Tuning an antibody against a DUF2442 domain-containing protein

The target is a DUF2442 domain-containing protein from Bacillota: MEGRPITKVEPMENGMLQVTFDTGNFVTVDMKPRFTGFRFGALQHSDIWNSADTDGSFVHWYKSGCPAPVAELAYDEIMKMTLGKSY

The starting antibody Fv, numbered sequentially along each chain: VH: QVQLQESGPGLVKPSETLSLTCTVSGGSVTSRSDFWGWIRQPPGKGLEWIGSIYGGRRTFYNPSLKSRVTISVDTSKNQFSLKMNSMTAADTAVYYCARHSELESQSGSGAYHDAIDYWGQGTLVTVSS VL: QSALTQPPSVSGAPGQRVAISCTGSSANSELIKYVHWYQQLPRTAPKLLIYGNDNRPSGVPDRFSGSQSGTSASLVITGLQPEDEADYFCQSHISYELVGVFGTGTKVTVL

Modelled complex:
């Protein structure tokens, strides 16, 4: 069975990412601490930051003219960053 | 304690393809925390980043080498590999595999930095003229 | 030419302080914002010495420190020891281009 727990993603000001789940609940993730690294550093550029979308399991960001995402963030990573859930 | 070991031929003929493999232990080549990369160093010279692979599928290449480089993963063997086409004498170098990961700043800023925290021992590749 | 420039060599006597600069061009000011340093002892692989300008991994002596100011980053070795004779490389990346960059390298000689 596929899980598509993410239904909406909204890149907000100051590096805040709002992620809405299939339950209707949402979390807000502060991505600013990761803008200093190679994995997420491109997100400090607003054209890339504002490109955020989701396939239901990942958040993806894109550079203009590139069909492959330049960064991605998985559902389980979002959970670890915001809730610290134990499984 | 991640360990990285390069393997492959030490001698390559001009115009042929270099193929190197890095065997990873103590970590996973598909980890979303890590990039797995190749760096080279011509004898007596500096370090040059070749490229990296992330999550077992996304590749990032040095633009000066991109046209002739492919990095790939074999998840069943926990290995990642470098292919470099059209080798010349200028490609003679020690080739290192490496891991770079998000490392949390110690200063309490909460920032993360990607640095190369593990290097292989290196393997010399000589391109015969 | 490399986007990160280091002096080719520096030297000092045992016990002295040496500093190694890592400088980006004005067009690449992002590169000098957060810099990592690697030590390469003769005929060995490099090893991480400093990350994110001033963070020292476990096992690295506290005589090694890093800083960043304005247009350059700096690695400082205090109390220079004979075993510190090595090549030192700075490293960063260009975030929009997704490109890793090493500095030109500095040989430290202990006199």
């Amino acid at each position: 069975m596929e899980g598509r727990p993410i239904t909406k993603v909204e890149p907000m000001e100051n590096g805040m990412l709002q992620v809405t789940f299939d339950t209707g609940n949402f979390v807000t993730v502060d991505m600013k601490p990761r803008f200093t690294g190679f994995r997420f550093g491109a997100l400090q550029h607003s054209d890339i930051w504002n490109s955020a979308d989701t396939d239901g399991s990942f958040v993806h960001w894109y550079k203009s003219g590139c069909p492959a995402p330049v960064a991605e963030l998985a559902y389980d990573e979002i959970m670890k960053m915001t809730l610290g859930k134990s499984y | 304690q991640v360990q990285l070991q390069e393997s492959g031929p030490g001698l390559v003929k001009p115009s042929e393809t270099l193929s190197l493999t890095c065997t990873v232990s103590g970590g996973s080549v598909t980890s979303r925390s890590d990039f797995w990369g190749w760096i080279r160093q011509p004898p007596g010279k500096g370090l040059e980043w070749i490229g990296s692979i992330y999550g077992g599928r996304r590749t990032f290449y040095n633009p000066s080498l991109k046209s002739r480089v492919t990095i790939s993963v074999d998840t069943s063997k926990n290995q990642f590999s470098l292919k470099m086409n059209s080798m010349t004498a200028a490609d003679t170098a020690v080739y290192y595999c490496a891991r770079h990961s998000e490392l949390e700043s110690q200063s309490g800023s909460g920032a993360y930095h990607d640095a190369i925290d593990y290097w292989g021992q290196g393997t010399l590749v000589t391109v015969s003229s | 030419q490399s986007a990160l420039t280091q002096p080719p060599s520096v030297s000092g006597a045992p016990g002295q302080r040496v500093a190694i600069s890592c400088t980006g061009s004005s067009a690449n000011s992002e590169l000098i914002k957060y810099v990592h340093w690697y030590q390469q002892l003769p005929r060995t692989a490099p090893k991480l010495l400093i990350y994110g300008n001033d963070n020292r991994p476990s096992g690295v002596p506290d005589r090694f420190s890093g800083s960043q100011s304005g247009t350059s980053a700096s690695l400082v070795i205090t109390g220079l020891q004979p075993e510190d004779e090595a090549d030192y490389f700075c490293q960063s990346h260009i975030s929009y281009e997704l490109v890793g960059v090493f500095g030109t390298g500095t040989k430290v000689t202990v006199l």

All structures and outcomes here are computed predictions about the binding interface, not measurements.

What does heavy-chain p.Arg58Phe / light-chain p.Tyr96Thr do to the interaction?

Result: It loosens the predicted interaction, so the starting design remains the incumbent, the best so far. Heavy-chain Phe58 lies against target Pro69 and Glu72 but cannot reproduce arginine's hydrogen bonds to the Pro69 and Val70 backbone. Light-chain Tyr96 reaches target His45, Asp47, Ile48 and Lys63, whereas the shorter threonine keeps only His45.

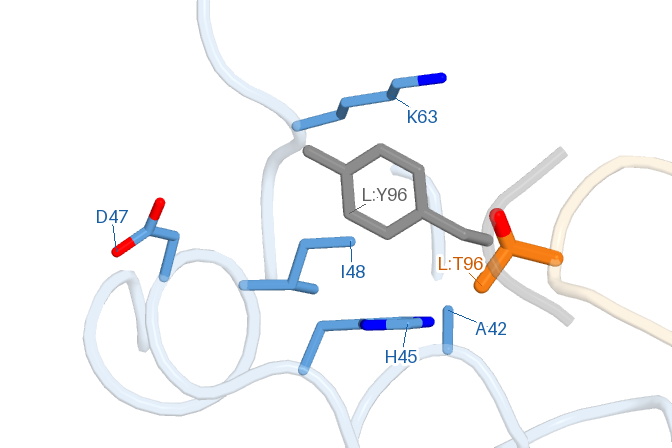
Light-chain p.Tyr96Thr near target His45, Asp47, Ile48 and Lys63, with the old side chain gray, the new orange and the target blue. These views use one predicted model apiece and draw its polar contacts as dashes; the text counts only contacts that most of the models share.

Would dropping heavy-chain p.Arg58Asn mean missing a better binder?

Result: No, predicted binding declines. Asparagine only grazes target Pro69, probably lacking the length to reach the backbone that arginine bonds to.

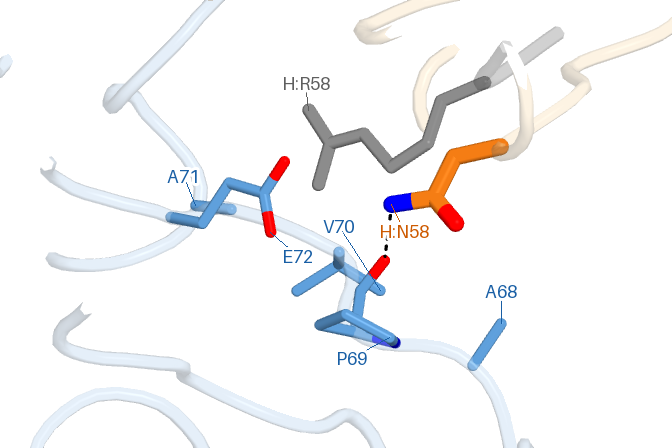
Heavy-chain p.Arg58Asn near target Pro69 and Val70.

Could heavy-chain p.Phe60Leu/p.Tyr112Phe / light-chain p.Gly100Ala give a tighter hold?

Result: No, the modelled hold is similar, and the incumbent stays. Heavy-chain Leu60 still rests on target Phe38, which light-chain Ala100 only brushes. Heavy-chain Phe112 loses tyrosine's hydrogen bond to target Arg34 but keeps its backbone bonds, suggesting that the hydroxyl is dispensable.

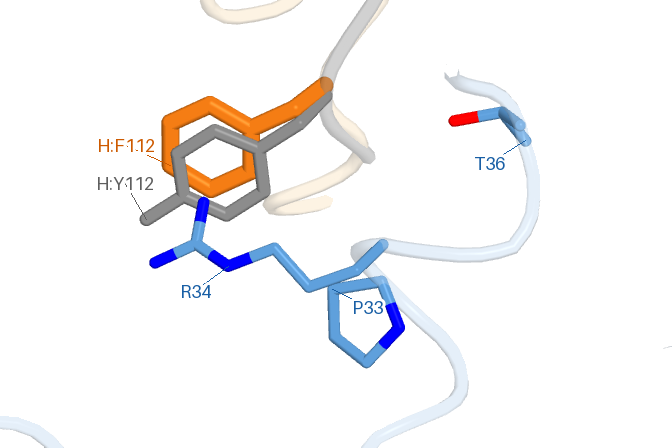
Heavy-chain p.Tyr112Phe near target Pro33, Arg34 and Thr36.

Is the heavy-chain p.Ala111Asp/p.Tyr112Val design a better binder than the incumbent?

Result: No, they are predicted to be on par, so neither mutation is kept. Heavy-chain Asp111 settles against target Thr36. Its neighbour Val112 gives up packing with target Pro33 yet retains backbone hydrogen bonds to Pro33, Thr36 and Gly37, which may matter more than the ring.

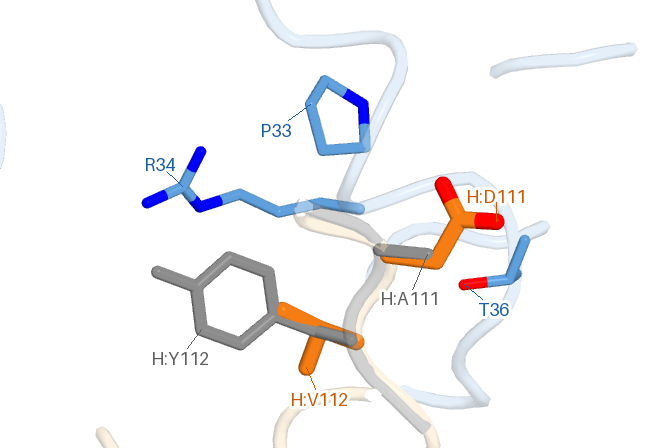
Heavy-chain p.Ala111Asp/p.Tyr112Val near target Pro33, Arg34 and Thr36.

Which way does binding move with heavy-chain p.Phe35Gln/p.Arg57His/p.Gly110Val?

Result: Sharply downward in the prediction, and the antibody cannot be placed reliably. In the incumbent, heavy-chain Phe35 covers target Phe38 and Arg39, and heavy-chain Arg57 forms a salt bridge with target Glu72. Losing either could hurt, as could replacing flexible heavy-chain Gly110 near target Pro33.

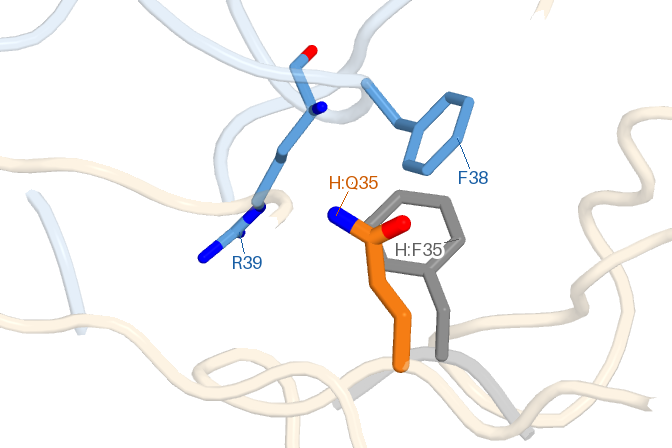
Heavy-chain p.Phe35Gln near target Phe38 and Arg39.

How does heavy-chain p.Glu102Gln/p.Ala111Pro affect the interaction?

Result: The computed interaction loosens. Neutral heavy-chain Gln102 forfeits the salt bridge to target Arg39. Heavy-chain Pro111 gains packing on target Thr36, but nearby heavy-chain contacts with target Thr36 and Gly37 disappear. Either lost charge or a stiffer loop could be responsible.

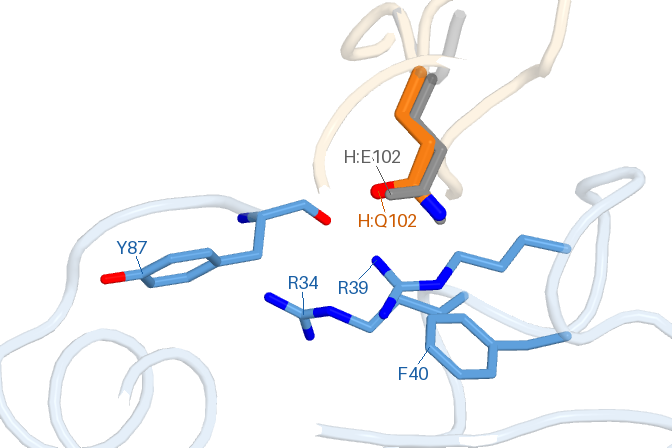
Heavy-chain p.Glu102Gln near target Arg34 and Arg39.

Would skipping heavy-chain p.His100Glu/p.His113Phe / light-chain p.Ile32Gly mean missing a better binder?

Result: Yes, it is predicted to bind better and becomes the incumbent. Heavy-chain Phe113 meets target Thr36 as histidine did, and the other mutated sites make little or no contact. Elsewhere, light-chain Ser95 gains a hydrogen bond to the target Gly41 backbone, while some light-chain packing is lost. These shifts don't single out a cause.

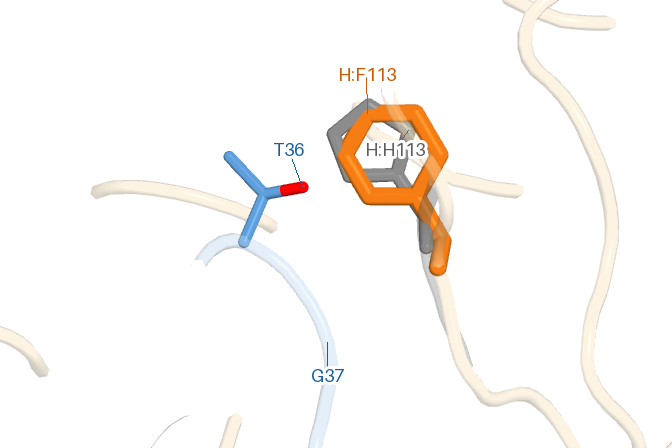
Heavy-chain p.His113Phe near target Thr36 and Gly37.

Could light-chain p.Ser95Thr/p.Tyr96Trp/p.Val99His tighten the hold?

Result: No, the expected hold is far looser. Light-chain Thr95 loses serine's hydrogen bonds to target Gly41, Gln44 and His45. Light-chain Trp96 lies on target Ala42 and His45, leaving Asp47, Ile48 and Lys63 behind. Light-chain His99 does reach target Phe38, but the bulkier loop seems to fit poorly.

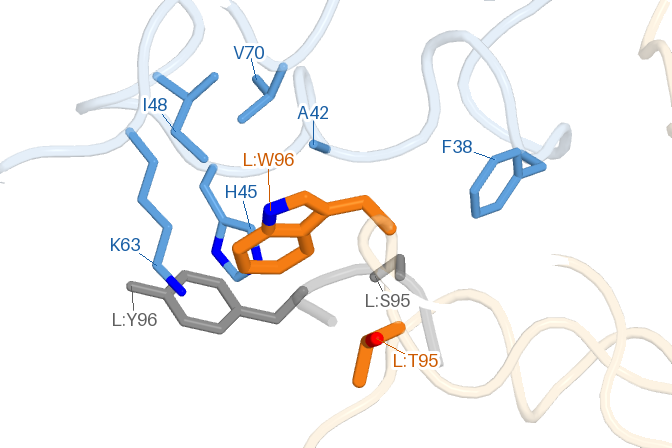
Light-chain p.Ser95Thr/p.Tyr96Trp near target Phe38, Ala42 and His45, with the old binder overlaid on the new pose.

Does the light-chain p.Tyr96Asn design bind better than the incumbent?

Result: No, it is a far poorer predicted binder. Asparagine keeps only the hydrogen bond from its backbone to target Lys63, losing the ring's packing and the bond to target Asp47. This lone mutation suggests that the site needs reach and packing surface.

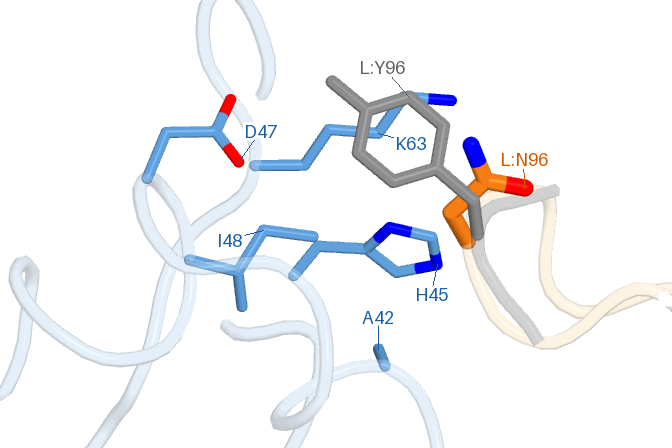
Light-chain p.Tyr96Asn near target His45, Asp47, Ile48 and Lys63.

In which direction does heavy-chain p.Asp114Phe move binding?

Result: Predicted binding falls steeply, with no trustworthy placement on the target. Aspartate hydrogen-bonds to the backbone of target Phe38 and Arg39. Phenylalanine's ring cannot do that and may also be too large.

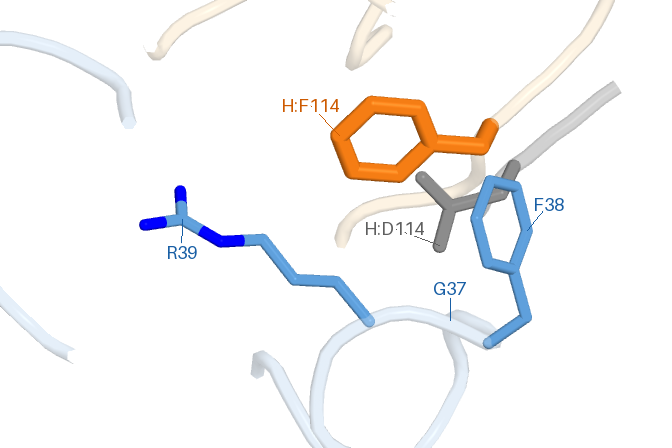
Heavy-chain p.Asp114Phe near target Gly37, Phe38 and Arg39.

What does heavy-chain p.Arg32Lys / light-chain p.Tyr34Val/p.Tyr96Arg do to the interaction?

Result: Nothing notable is predicted, and the incumbent stays. Heavy-chain Lys32 keeps the salt bridge to target Asp76 but not Glu77, and light-chain Val34 largely loses target Thr36. Light-chain Arg96 stretches along target His45 and Ile48 and pairs with Asp47, plausibly standing in for tyrosine.

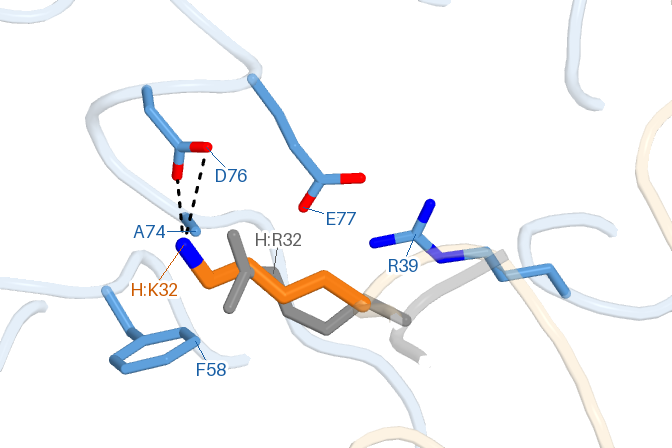
Heavy-chain p.Arg32Lys near target Ala74, Asp76 and Glu77.

Would leaving out light-chain p.Gly100Leu mean missing a better binder?

Result: Yes, predicted binding improves, making this the incumbent. Glycine makes no lasting contact, whereas leucine nestles against target Phe38. The earlier alanine only brushed that ring, so a longer hydrophobic side chain probably fills the gap.

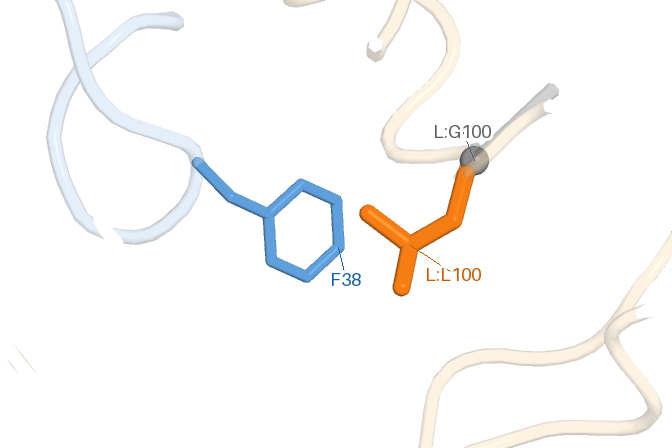
Light-chain p.Gly100Leu near target Phe38.

Could heavy-chain p.Phe113Thr / light-chain p.Tyr96Gln give a firmer hold?

Result: No, the modelled hold is much looser. Heavy-chain Thr113 scarcely meets target Thr36, where phenylalanine rested. Light-chain Gln96 trades tyrosine's broad packing for a hydrogen bond to target His45. Lost packing at either site could explain the drop.

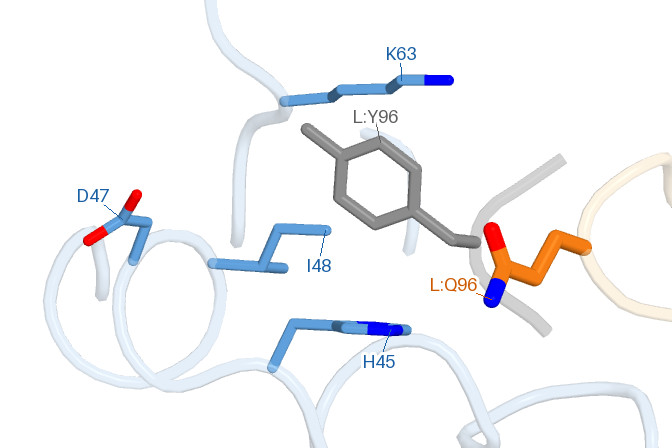
Light-chain p.Tyr96Gln near target His45, Ile48 and Lys63.

Is the heavy-chain p.Ser33Lys design a better binder than the incumbent?

Result: No, predicted binding is about equal, so serine stays. Neither residue steadily touches the target, and contacts gained by light-chain Ser95 and Tyr96 bring no clear benefit.

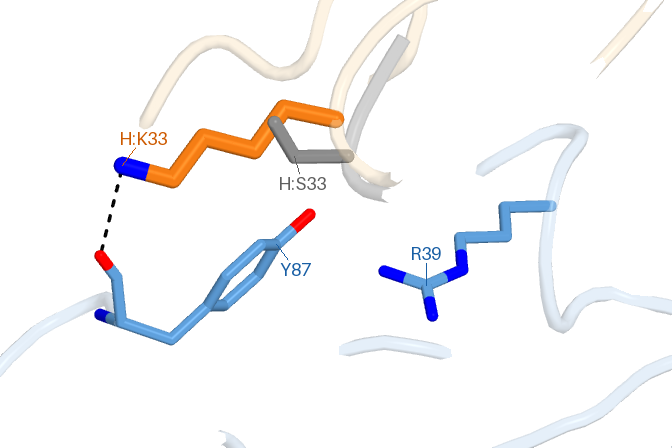
Heavy-chain p.Ser33Lys with target Arg39 and Tyr87.

Which way does binding move with heavy-chain p.Ile116Phe / light-chain p.Glu30Asp?

Result: Upward in the prediction, and both mutations are kept. Heavy-chain position 116 has no stable target contact before or after, and light-chain position 30 still only skims target Gln44. Heavy-chain Tyr112 regains its backbone bond to target Gly37, hinting at an effect on loop shape, but the contacts leave the cause unclear.

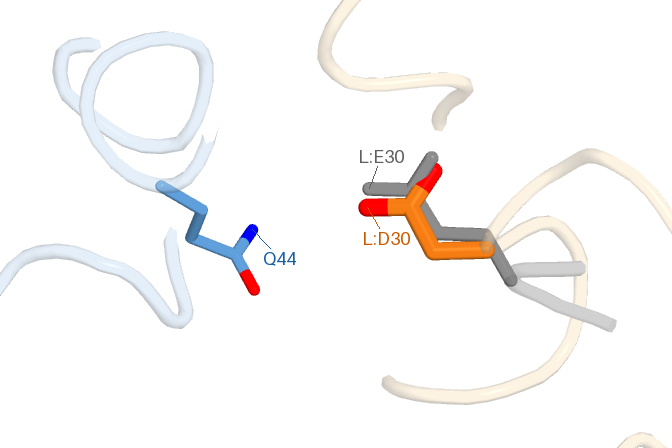
Light-chain p.Glu30Asp near target Gln44.

The best design carries heavy-chain p.His100Glu/p.His113Phe/p.Ile116Phe and light-chain p.Glu30Asp/p.Ile32Gly/p.Gly100Leu. Its interface is confidently modelled, and it is predicted to bind far better than the start.

Its sequence: VH: QVQLQESGPGLVKPSETLSLTCTVSGGSVTSRSDFWGWIRQPPGKGLEWIGSIYGGRRTFYNPSLKSRVTISVDTSKNQFSLKMNSMTAADTAVYYCARESELESQSGSGAYFDAFDYWGQGTLVTVSS VL: QSALTQPPSVSGAPGQRVAISCTGSSANSDLGKYVHWYQQLPRTAPKLLIYGNDNRPSGVPDRFSGSQSGTSASLVITGLQPEDEADYFCQSHISYELVLVFGTGTKVTVL

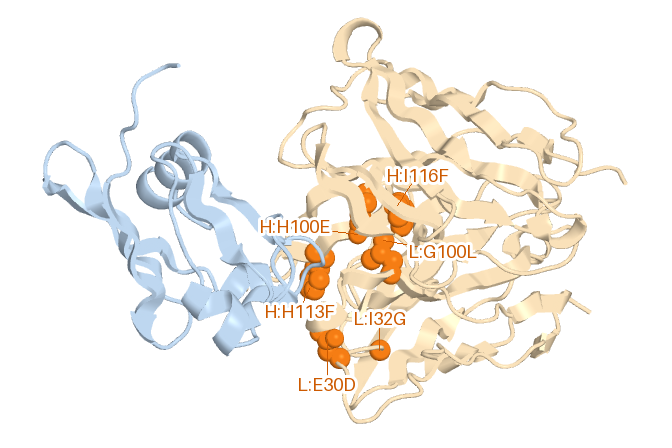
The final complex, with the target pale blue, the binder pale orange and mutated side chains as orange spheres.

The predictions favor a binder that surrounds target Phe38 with hydrophobic side chains, here heavy-chain Phe35 and Phe60 and light-chain Leu100, while heavy-chain Asp114 bonds to the adjoining target backbone. Heavy-chain position 112 appears to work mainly through its own backbone. Light-chain position 96 needs a side chain that packs along target His45 and Ile48 and reaches Asp47: tyrosine, or perhaps arginine.

They also favor complementary charges. Heavy-chain Arg32 faces target Asp76 and Glu77, heavy-chain Arg57 faces target Glu72, and heavy-chain Glu102 pairs with target Arg39 initially and Arg34 in the final design. They argue against a short polar residue at light-chain 96, a bulky ring at heavy-chain 114, and shortening heavy-chain Arg58, although that arginine has no steady contact in the final model.